A proline at the start of a helix anchors the geography of this site, with a loop just before it and a neighboring helix rich in lysines. It belongs to the target, a PTS EIIB type-3 domain-containing protein from Bacillota, and the binder is an antibody Fv. All structures and outcomes here are computed, and no experiment backs them.

Target sequence: MKEVLLLCNAGMSSSMIAKKITELLQKKGEDINVTSTTAMANESLFDEKHYDLLLISPQVRMLFNDIKKIADQNNSNIAQVTFDAYAPTPIALEKLSKIILENI

Starting design: VH: QVQLQESGPGLVKPSQTLSLSCTVSGGSITADFTTWSWIRQYPGKGLEWIGYIDYEGDTLYNPSLKSRITISQHTSENQFSLKLNSVTVADTAVYYCAREELDVEEEDVDVIWGQGTMVTVSS VL: QSVLTQPPSASGSPGQSVTISCTGTSSELEGGYVVSWYQHHPGKAPKLIISENSKRPSGVPDRFSGSKSGNTASLTVSGLQAEDEAEYYCSSLQDGARLVFGGGTKLTVL

Here is the predicted structure of the unmutated complex.
Amino acid sequence: MKEVLLLCNAGMSSSMIAKKITELLQKKGEDINVTSTTAMANESLFDEKHYDLLLISPQVRMLFNDIKKIADQNNSNIAQVTFDAYAPTPIALEKLSKIILENI
Amino acid sequence: QVQLQESGPGLVKPSQTLSLSCTVSGGSITADFTTWSWIRQYPGKGLEWIGYIDYEGDTLYNPSLKSRITISQHTSENQFSLKLNSVTVADTAVYYCAREELDVEEEDVDVIWGQGTMVTVSS
Amino acid sequence: QSVLTQPPSASGSPGQSVTISCTGTSSELEGGYVVSWYQHHPGKAPKLIISENSKRPSGVPDRFSGSKSGNTASLTVSGLQAEDEAEYYCSSLQDGARLVFGGGTKLTVL
Repeated sequence: MKEVLLLCNAGMSSSMIAKKITELLQKKGEDINVTSTTAMANESLFDEKHYDLLLISPQVRMLFNDIKKIADQNNSNIAQVTFDAYAPTPIALEKLSKIILENI
Repeated sequence: QVQLQESGPGLVKPSQTLSLSCTVSGGSITADFTTWSWIRQYPGKGLEWIGYIDYEGDTLYNPSLKSRITISQHTSENQFSLKLNSVTVADTAVYYCAREELDVEEEDVDVIWGQGTMVTVSS
Repeated sequence: QSVLTQPPSASGSPGQSVTISCTGTSSELEGGYVVSWYQHHPGKAPKLIISENSKRPSGVPDRFSGSKSGNTASLTVSGLQAEDEAEYYCSSLQDGARLVFGGGTKLTVL
């Protein structure tokens, strides 16, 4: 199972997005789990486990380069989530699934 | 064919709670990857999204209305509902329910609205 | 609270083309946000006619087309027919998963 971490500004929509996108990816036959946490540009992101992909939410896009350095040090991919892919609605989740599959 | 029909009182007094139901026919409110929304249209103004409940019972509300809204699932009646507390004349609108569904296999989204119900807030 | 601006009305003769604009600020439409268009005949359910800026759902005639450039989205209705007389709304999904609609445009077919 591949692990994806969604880095966000914290809030109910981010945990809901992570839950819903995990369900969608598994319905598509992909063995991918997405969890969320508050974005921090430090190495504690990898304390608990390895992540195959980090997703940067639109609200924290200014941290992309700092987090990319950490991702590179930990052999993790990174991708920026666009505004139209960052909602727990069906159309946004479909777009997010494509971002994940293209970058993982 | 999935159809949606709003129902509820046409007139509500200020400070009361507005309660509306949306009855779903030709489909299930718990169908995978569906969201069930409430939207309203003010007299002489555009549309405003109120919020939704999805197939798992998770909700998301418009922040400007969040403190007054409850959207609930009633799976045995195949319905979902809106309660809007402490209404004022500014809540006078046509209220619509809508469904958004993702077809995972075709990777396509379908959107269906009800015909709407007029609610007037007046003493 | 609507941040999407539409002209309040538009008109054209049968067979002509009409373009309806939907303008936001750069933070509303330029940042990868997408626009949908709804057709609403009074007394009937609104109908999605354009999604994702330019995609026509099944059953929507080719004479409806959409585009987006910068902070402006456009709906073009070509070959106008009497049944195209309706209200047209743009919408976009904004920060925090908030759905926003434009003020609507009443299209009159002369």

Numbering runs sequentially along each chain. Antibody residues are marked heavy or light, and unmarked residues, such as that proline, Pro90, are the target's. Each trial edits the parent sequence, meaning the best design so far.

## Trial 1: Three loops

Q: What happens with heavy Phe33→Glu, heavy Leu102→Val and light Ala97→Asn?

A: Binding is predicted to be greatly impaired, and the edits are dropped. In the parent sequence, heavy Phe33 lies against Glu23, Leu24 and Lys27, heavy Leu102 spans Leu24, Pro90 and Glu94, and light Ala97 grazes Ala87 and Pro88. The variant has no reliable pose to inspect, though weakening the nonpolar cover over Leu24 is a plausible cause.

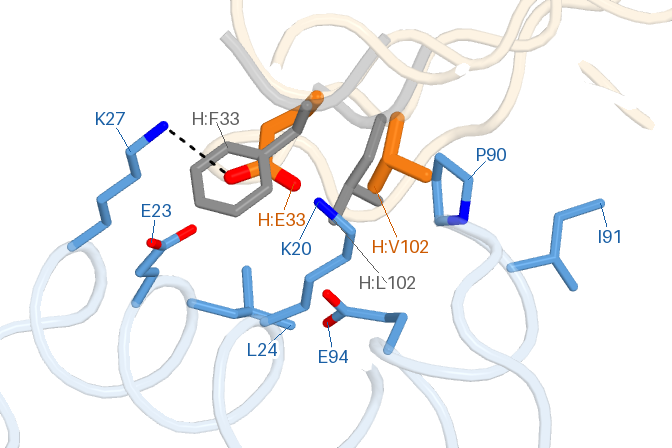
Heavy Phe33→Glu and Leu102→Val near Leu24, Lys27 and Pro90, with old side chains gray, new ones orange and target residues blue. In every panel, a dashed line is a polar contact in that particular model; the text goes by what most predictions agree on, which may be fewer bonds.

## Trial 2: Moving an acid

Q: How do heavy Glu107→Ser and light Gly32→Asp fare?

A: They outperform in silico and enter the parent sequence. Heavy Glu107 pairs with Lys28 but sits close to the like charge of Glu94, whereas serine hydrogen-bonds to Glu94. Light Gly32 only brushes Asp84, while aspartate forms a salt bridge with Arg61 and rests on Thr82. Either change could explain the gain.

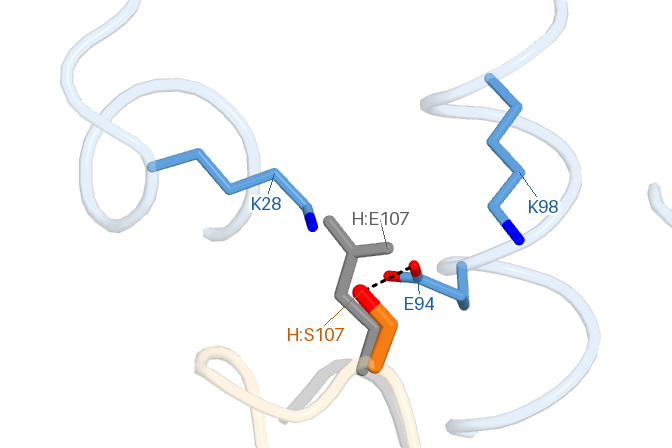
Heavy Glu107→Ser with Lys28, Glu94 and Lys98.

## Trial 3: Across the heavy chain

Q: What about heavy Phe33→Thr, Tyr52→Trp, Glu100→Tyr and Ser107→Arg?

A: The set is inferior by the score and is discarded. The antibody adopts another pose, in which heavy Thr33 skims Thr89, heavy Trp52 meets Met16 rather than Thr89, and heavy Arg107 lies on Phe83. Heavy Glu100's packing on Pro90 and Ile91 and its hydrogen bond to the Ile91 backbone vanish. No single edit can be blamed.

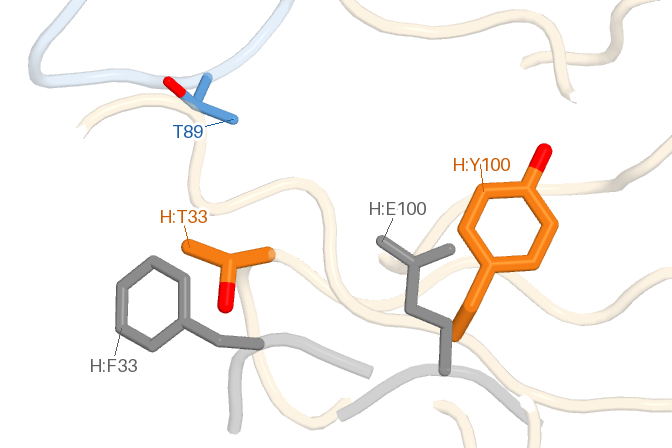
Heavy Phe33→Thr and Glu100→Tyr with Thr89, the old binder laid onto the new pose.

## Trial 4: Branched side chains

Q: What comes of heavy Asp58→Thr, Leu102→Ile and Val104→Thr?

A: They are predicted to be strongly deleterious, so the parent sequence stays. No dependable pose emerges. Threonine cannot reproduce heavy Asp58's salt bridges to Lys19 and Lys20, and it adds a hydroxyl where heavy Val104 touches Leu24 and Lys27. Reshaping heavy Leu102 next door may compound the damage.

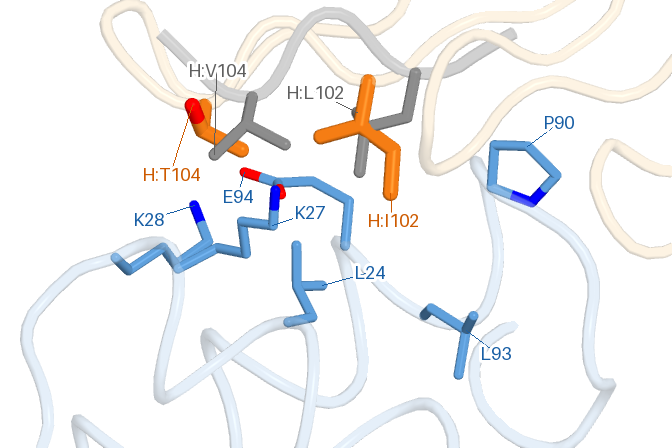
Heavy Leu102→Ile and Val104→Thr near Leu24, Lys27, Pro90 and Glu94.

## Trial 5: Isoleucines and an amide

Q: How does the design respond to heavy Thr35→Ile, Glu56→Gln and Leu60→Ile?

A: Binding is predicted to improve, and all three are kept. Heavy Glu56 pairs with Lys20 while crowding the acidic Glu23. Neutral glutamine hydrogen-bonds to both, presumably easing repulsion. Heavy Ile35 adds Thr89 to the existing Pro90 contact, and heavy Ile60 stays on Pro88. Their separate contributions are unknown.

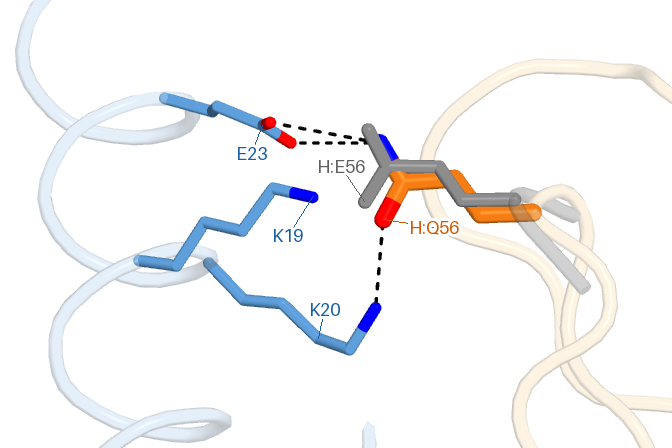
Heavy Glu56→Gln with Lys19, Lys20 and Glu23.

## Trial 6: A hydroxyl's reach

Q: What does heavy Tyr55→Ser do?

A: It underperforms in silico and is rejected. Tyrosine hydrogen-bonds to Glu23, but serine makes no lasting contact, probably because its hydroxyl cannot reach. Heavy Asp32 also loses its salt bridge with Lys27.

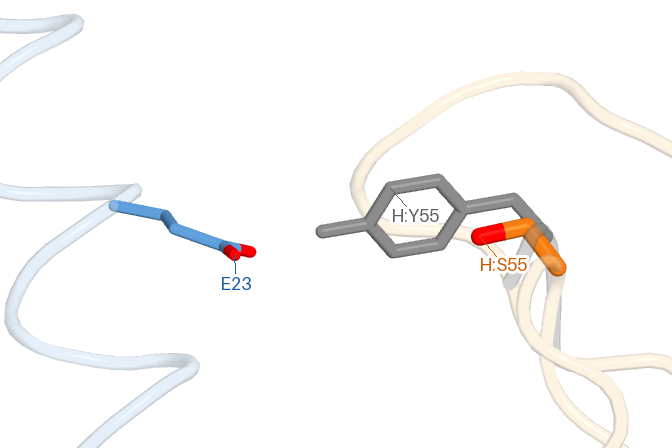
Heavy Tyr55→Ser with Glu23.

## Trial 7: The end of CDR-H3

Q: What is the effect of heavy Val111→Tyr?

A: The edit is predicted to be beneficial and joins the parent sequence. Valine has no consistent target contact, and tyrosine just reaches Ile91, while a hydrogen bond from heavy Ser107 to Lys28 disappears. These contacts do not really explain the gain.

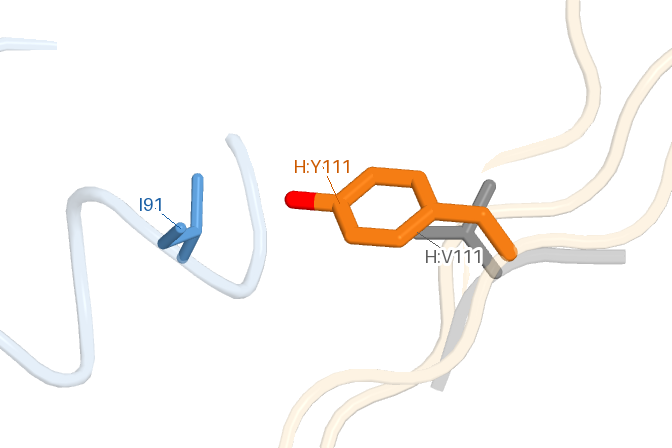
Heavy Val111→Tyr with Ile91.

## Trial 8: An amide and a ring

Q: Where do heavy Ile60→Asn and light Asp32→Tyr lead?

A: The variant is far inferior by the score and is set aside. Heavy Ile60 had rested on Met16 and Pro88, and light Asp32 had engaged Arg61, Thr82 and the Phe83 backbone. In the altered pose, heavy Asn60 grazes Ser15 and light Tyr32 lands on Thr37 and Met40. Losing both nonpolar packing and a charge pair may unseat the antibody.

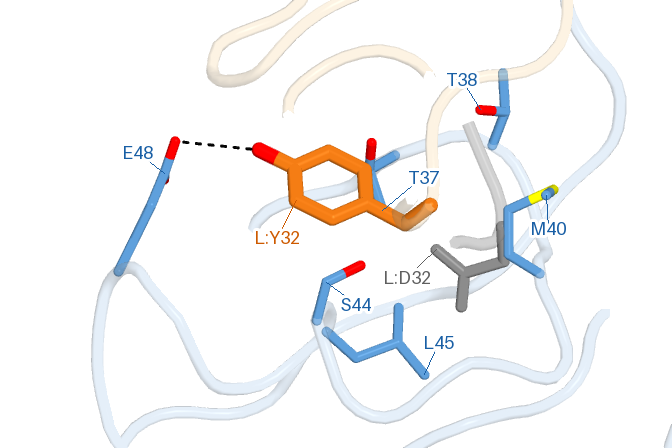
Light Asp32→Tyr near Thr37 and Met40, the old binder laid onto the new pose.

## Trial 9: Around the rim

Q: What follows from heavy Asp32→Leu, Tyr52→Phe and Glu101→Gln, plus light Gly96→Asn?

A: Together they are superior by the score and are carried forward. Heavy Leu32 gives up the Lys27 salt bridge for a glancing touch, and heavy Phe52 stays on Thr89. Heavy Gln101 and light Asn96 brush Pro90 and Ser13 as their predecessors did. The contacts offer no clear reason, though burying fewer charged and polar groups might help.

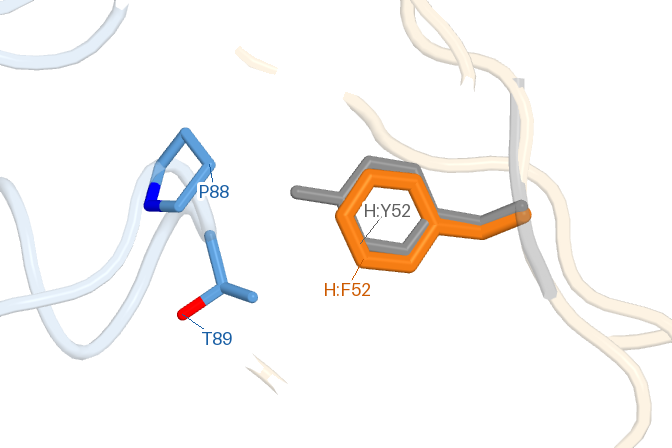
Heavy Tyr52→Phe with Pro88 and Thr89.

## Trial 10: An isomer

Q: How does heavy Leu102→Ile fare alone?

A: It is predicted to impair binding, so leucine stays. Isoleucine retains Leu24 and Pro90 but misses Glu94. Heavy Val104 leaves Leu24, heavy Ser107 switches from Glu94 to Lys28, and heavy Val109 gains Pro90. Branching nearer the backbone, which valine shares, seems to fit this spot less well.

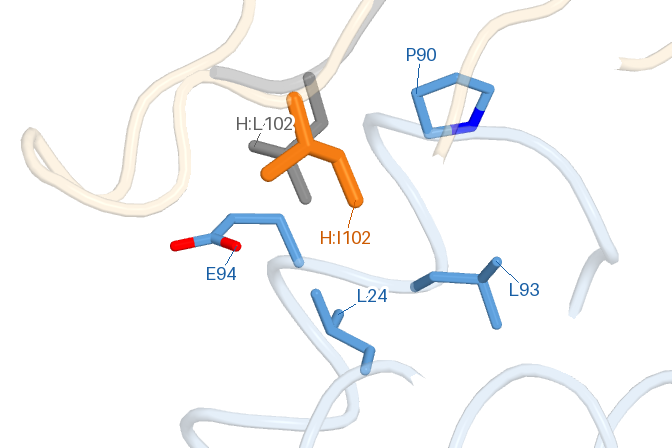
Heavy Leu102→Ile with Leu24, Pro90, Leu93 and Glu94.

## Trial 11: Bulk and charge

Q: What happens with heavy Ile60→Phe, heavy Glu100→Ile and light Asp95→Asn?

A: The combination underperforms badly in silico and is abandoned. It yields no trustworthy pose. The original residues touch Pro88, the Pro90–Ile91 pair and Phe83, respectively. Isoleucine cannot make heavy Glu100's hydrogen bond to the Ile91 backbone, which is one possible cause.

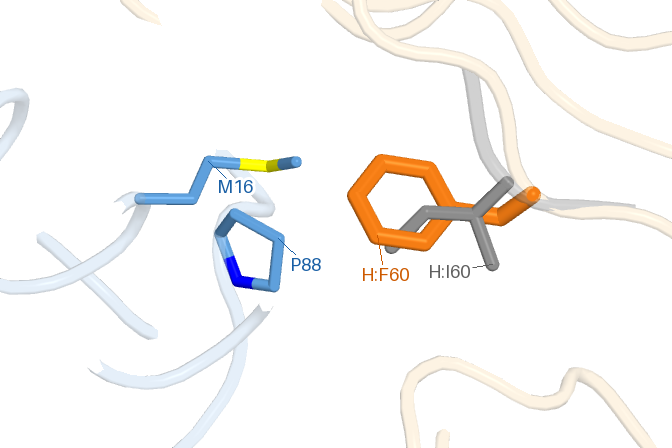
Heavy Ile60→Phe with Met16 and Pro88, the variant laid onto the earlier design's pose.

## Trial 12: A shorter acid

Q: What does light Glu52→Asp change?

A: It is predicted to be neutral, and the parent sequence keeps glutamate. Aspartate preserves the Lys95 salt bridge but loses packing on Ile91 and Lys95 and sits near the acidic Asp84. Charge appears to matter more than length here.

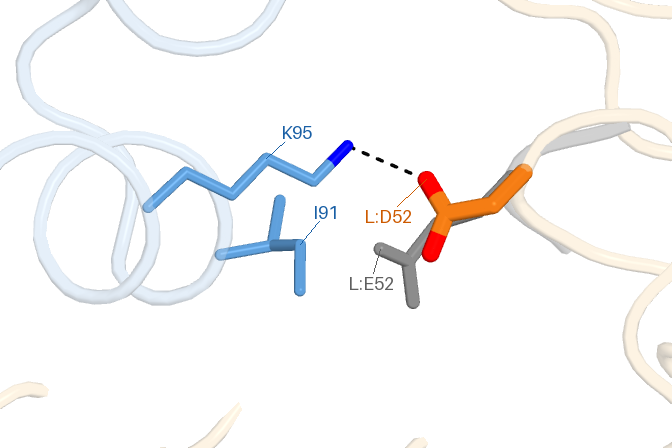
Light Glu52→Asp with Ile91 and Lys95.

## Trial 13: Tyrosine out, tyrosine in

Q: How about heavy Tyr55→Thr, Glu100→Ile and Val104→Tyr?

A: These are predicted to impair binding severely, and none is kept. With no credible pose, the causes are inferred. The edits remove the groups that hydrogen-bond to Glu23 and the Ile91 backbone, and put a large ring where valine fits against Leu24 and Lys27.

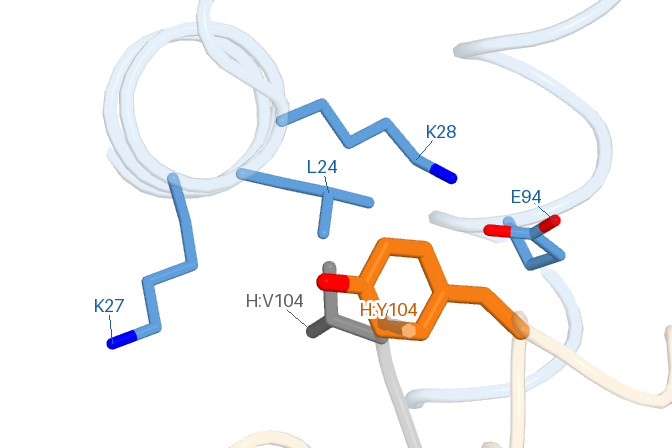
Heavy Val104→Tyr near Leu24 and Lys27, the variant laid onto the earlier design's pose.

## Trial 14: Both sides of the site

Q: What comes of heavy Ile35→Val, Gln56→Thr and Asp58→Tyr, with light Val34→Asp?

A: The result is markedly inferior by the score, leaving the parent sequence unchanged. Heavy Val35 keeps Pro90 but loses Thr89, heavy Thr56 releases Lys20 and Glu23, and heavy Tyr58 keeps Met16 without the Lys20 salt bridge. Light Asp34 pairs with Lys95 but presses its charge against Asp84. Any of these could contribute.

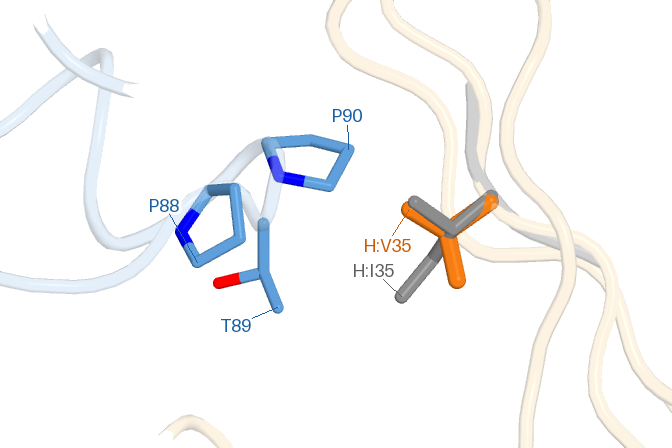
Heavy Ile35→Val with Pro88, Thr89 and Pro90.

## Trial 15: Rearranging charges

Q: What do heavy Gln56→Asp, heavy Ser107→Glu and light Asp32→Tyr do?

A: They are predicted to be deleterious and are not adopted. Heavy Asp56 and Glu107 pair with Lys20 and Lys28, but face like charges at Glu23 and Glu94, their predecessors' hydrogen-bond partners. Light Tyr32 lies on Arg61, Thr82 and Phe83 without aspartate's salt bridge or backbone hydrogen bond. The new charge pairs apparently cannot offset these costs.

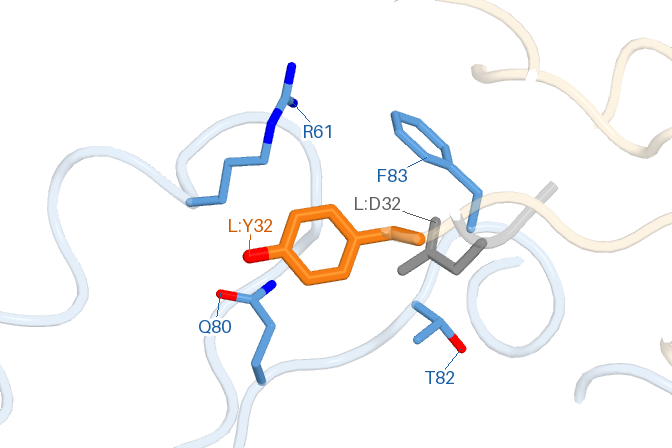
Light Asp32→Tyr with Arg61, Thr82 and Phe83.

## What this target wants

The best design comes from trial 9, includes the edits of trials 2, 5 and 7, and far outperforms the start in silico.

Final design: VH: QVQLQESGPGLVKPSQTLSLSCTVSGGSITALFTIWSWIRQYPGKGLEWIGFIDYQGDTIYNPSLKSRITISQHTSENQFSLKLNSVTVADTAVYYCAREQLDVEESDVDYIWGQGTMVTVSS VL: QSVLTQPPSASGSPGQSVTISCTGTSSELEGDYVVSWYQHHPGKAPKLIISENSKRPSGVPDRFSGSKSGNTASLTVSGLQAEDEAEYYCSSLQDNARLVFGGGTKLTVL

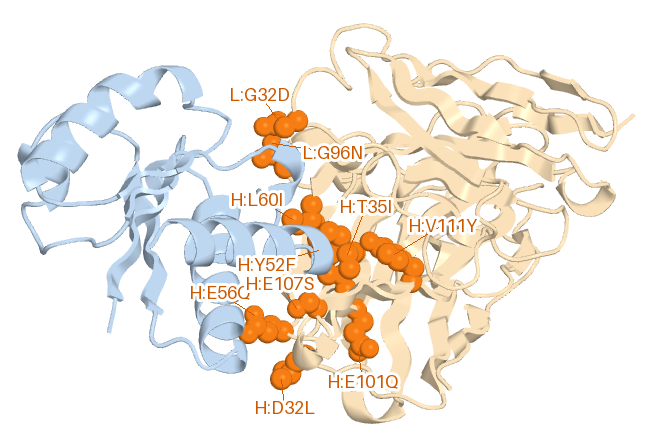
The final complex, with the target pale blue, the binder pale orange and side chains that differ from the start as orange spheres.

The predictions favor nonpolar cover over Leu24, from heavy Phe33, Leu102 and Val104, and over Pro88 through Ile91, from heavy Ile35, Phe52, Ile60 and Val109. They favor heavy Tyr55 reaching Glu23 and heavy Glu100 bonding to the Ile91 backbone. Single edits support heavy Tyr55, Leu102 and Tyr111, while most other preferences rest on grouped edits.

Acids are favored at heavy 58 facing Lys20, light 32 facing Arg61 and light 52 facing Lys95, where either length serves. Where a target acid lies alongside, neutral hydrogen bonders such as heavy Gln56 and Ser107 look preferable. The predictions argue against placing acids beside Glu23, Asp84 or Glu94, shortening heavy Tyr55, or reshaping the side chains over Leu24.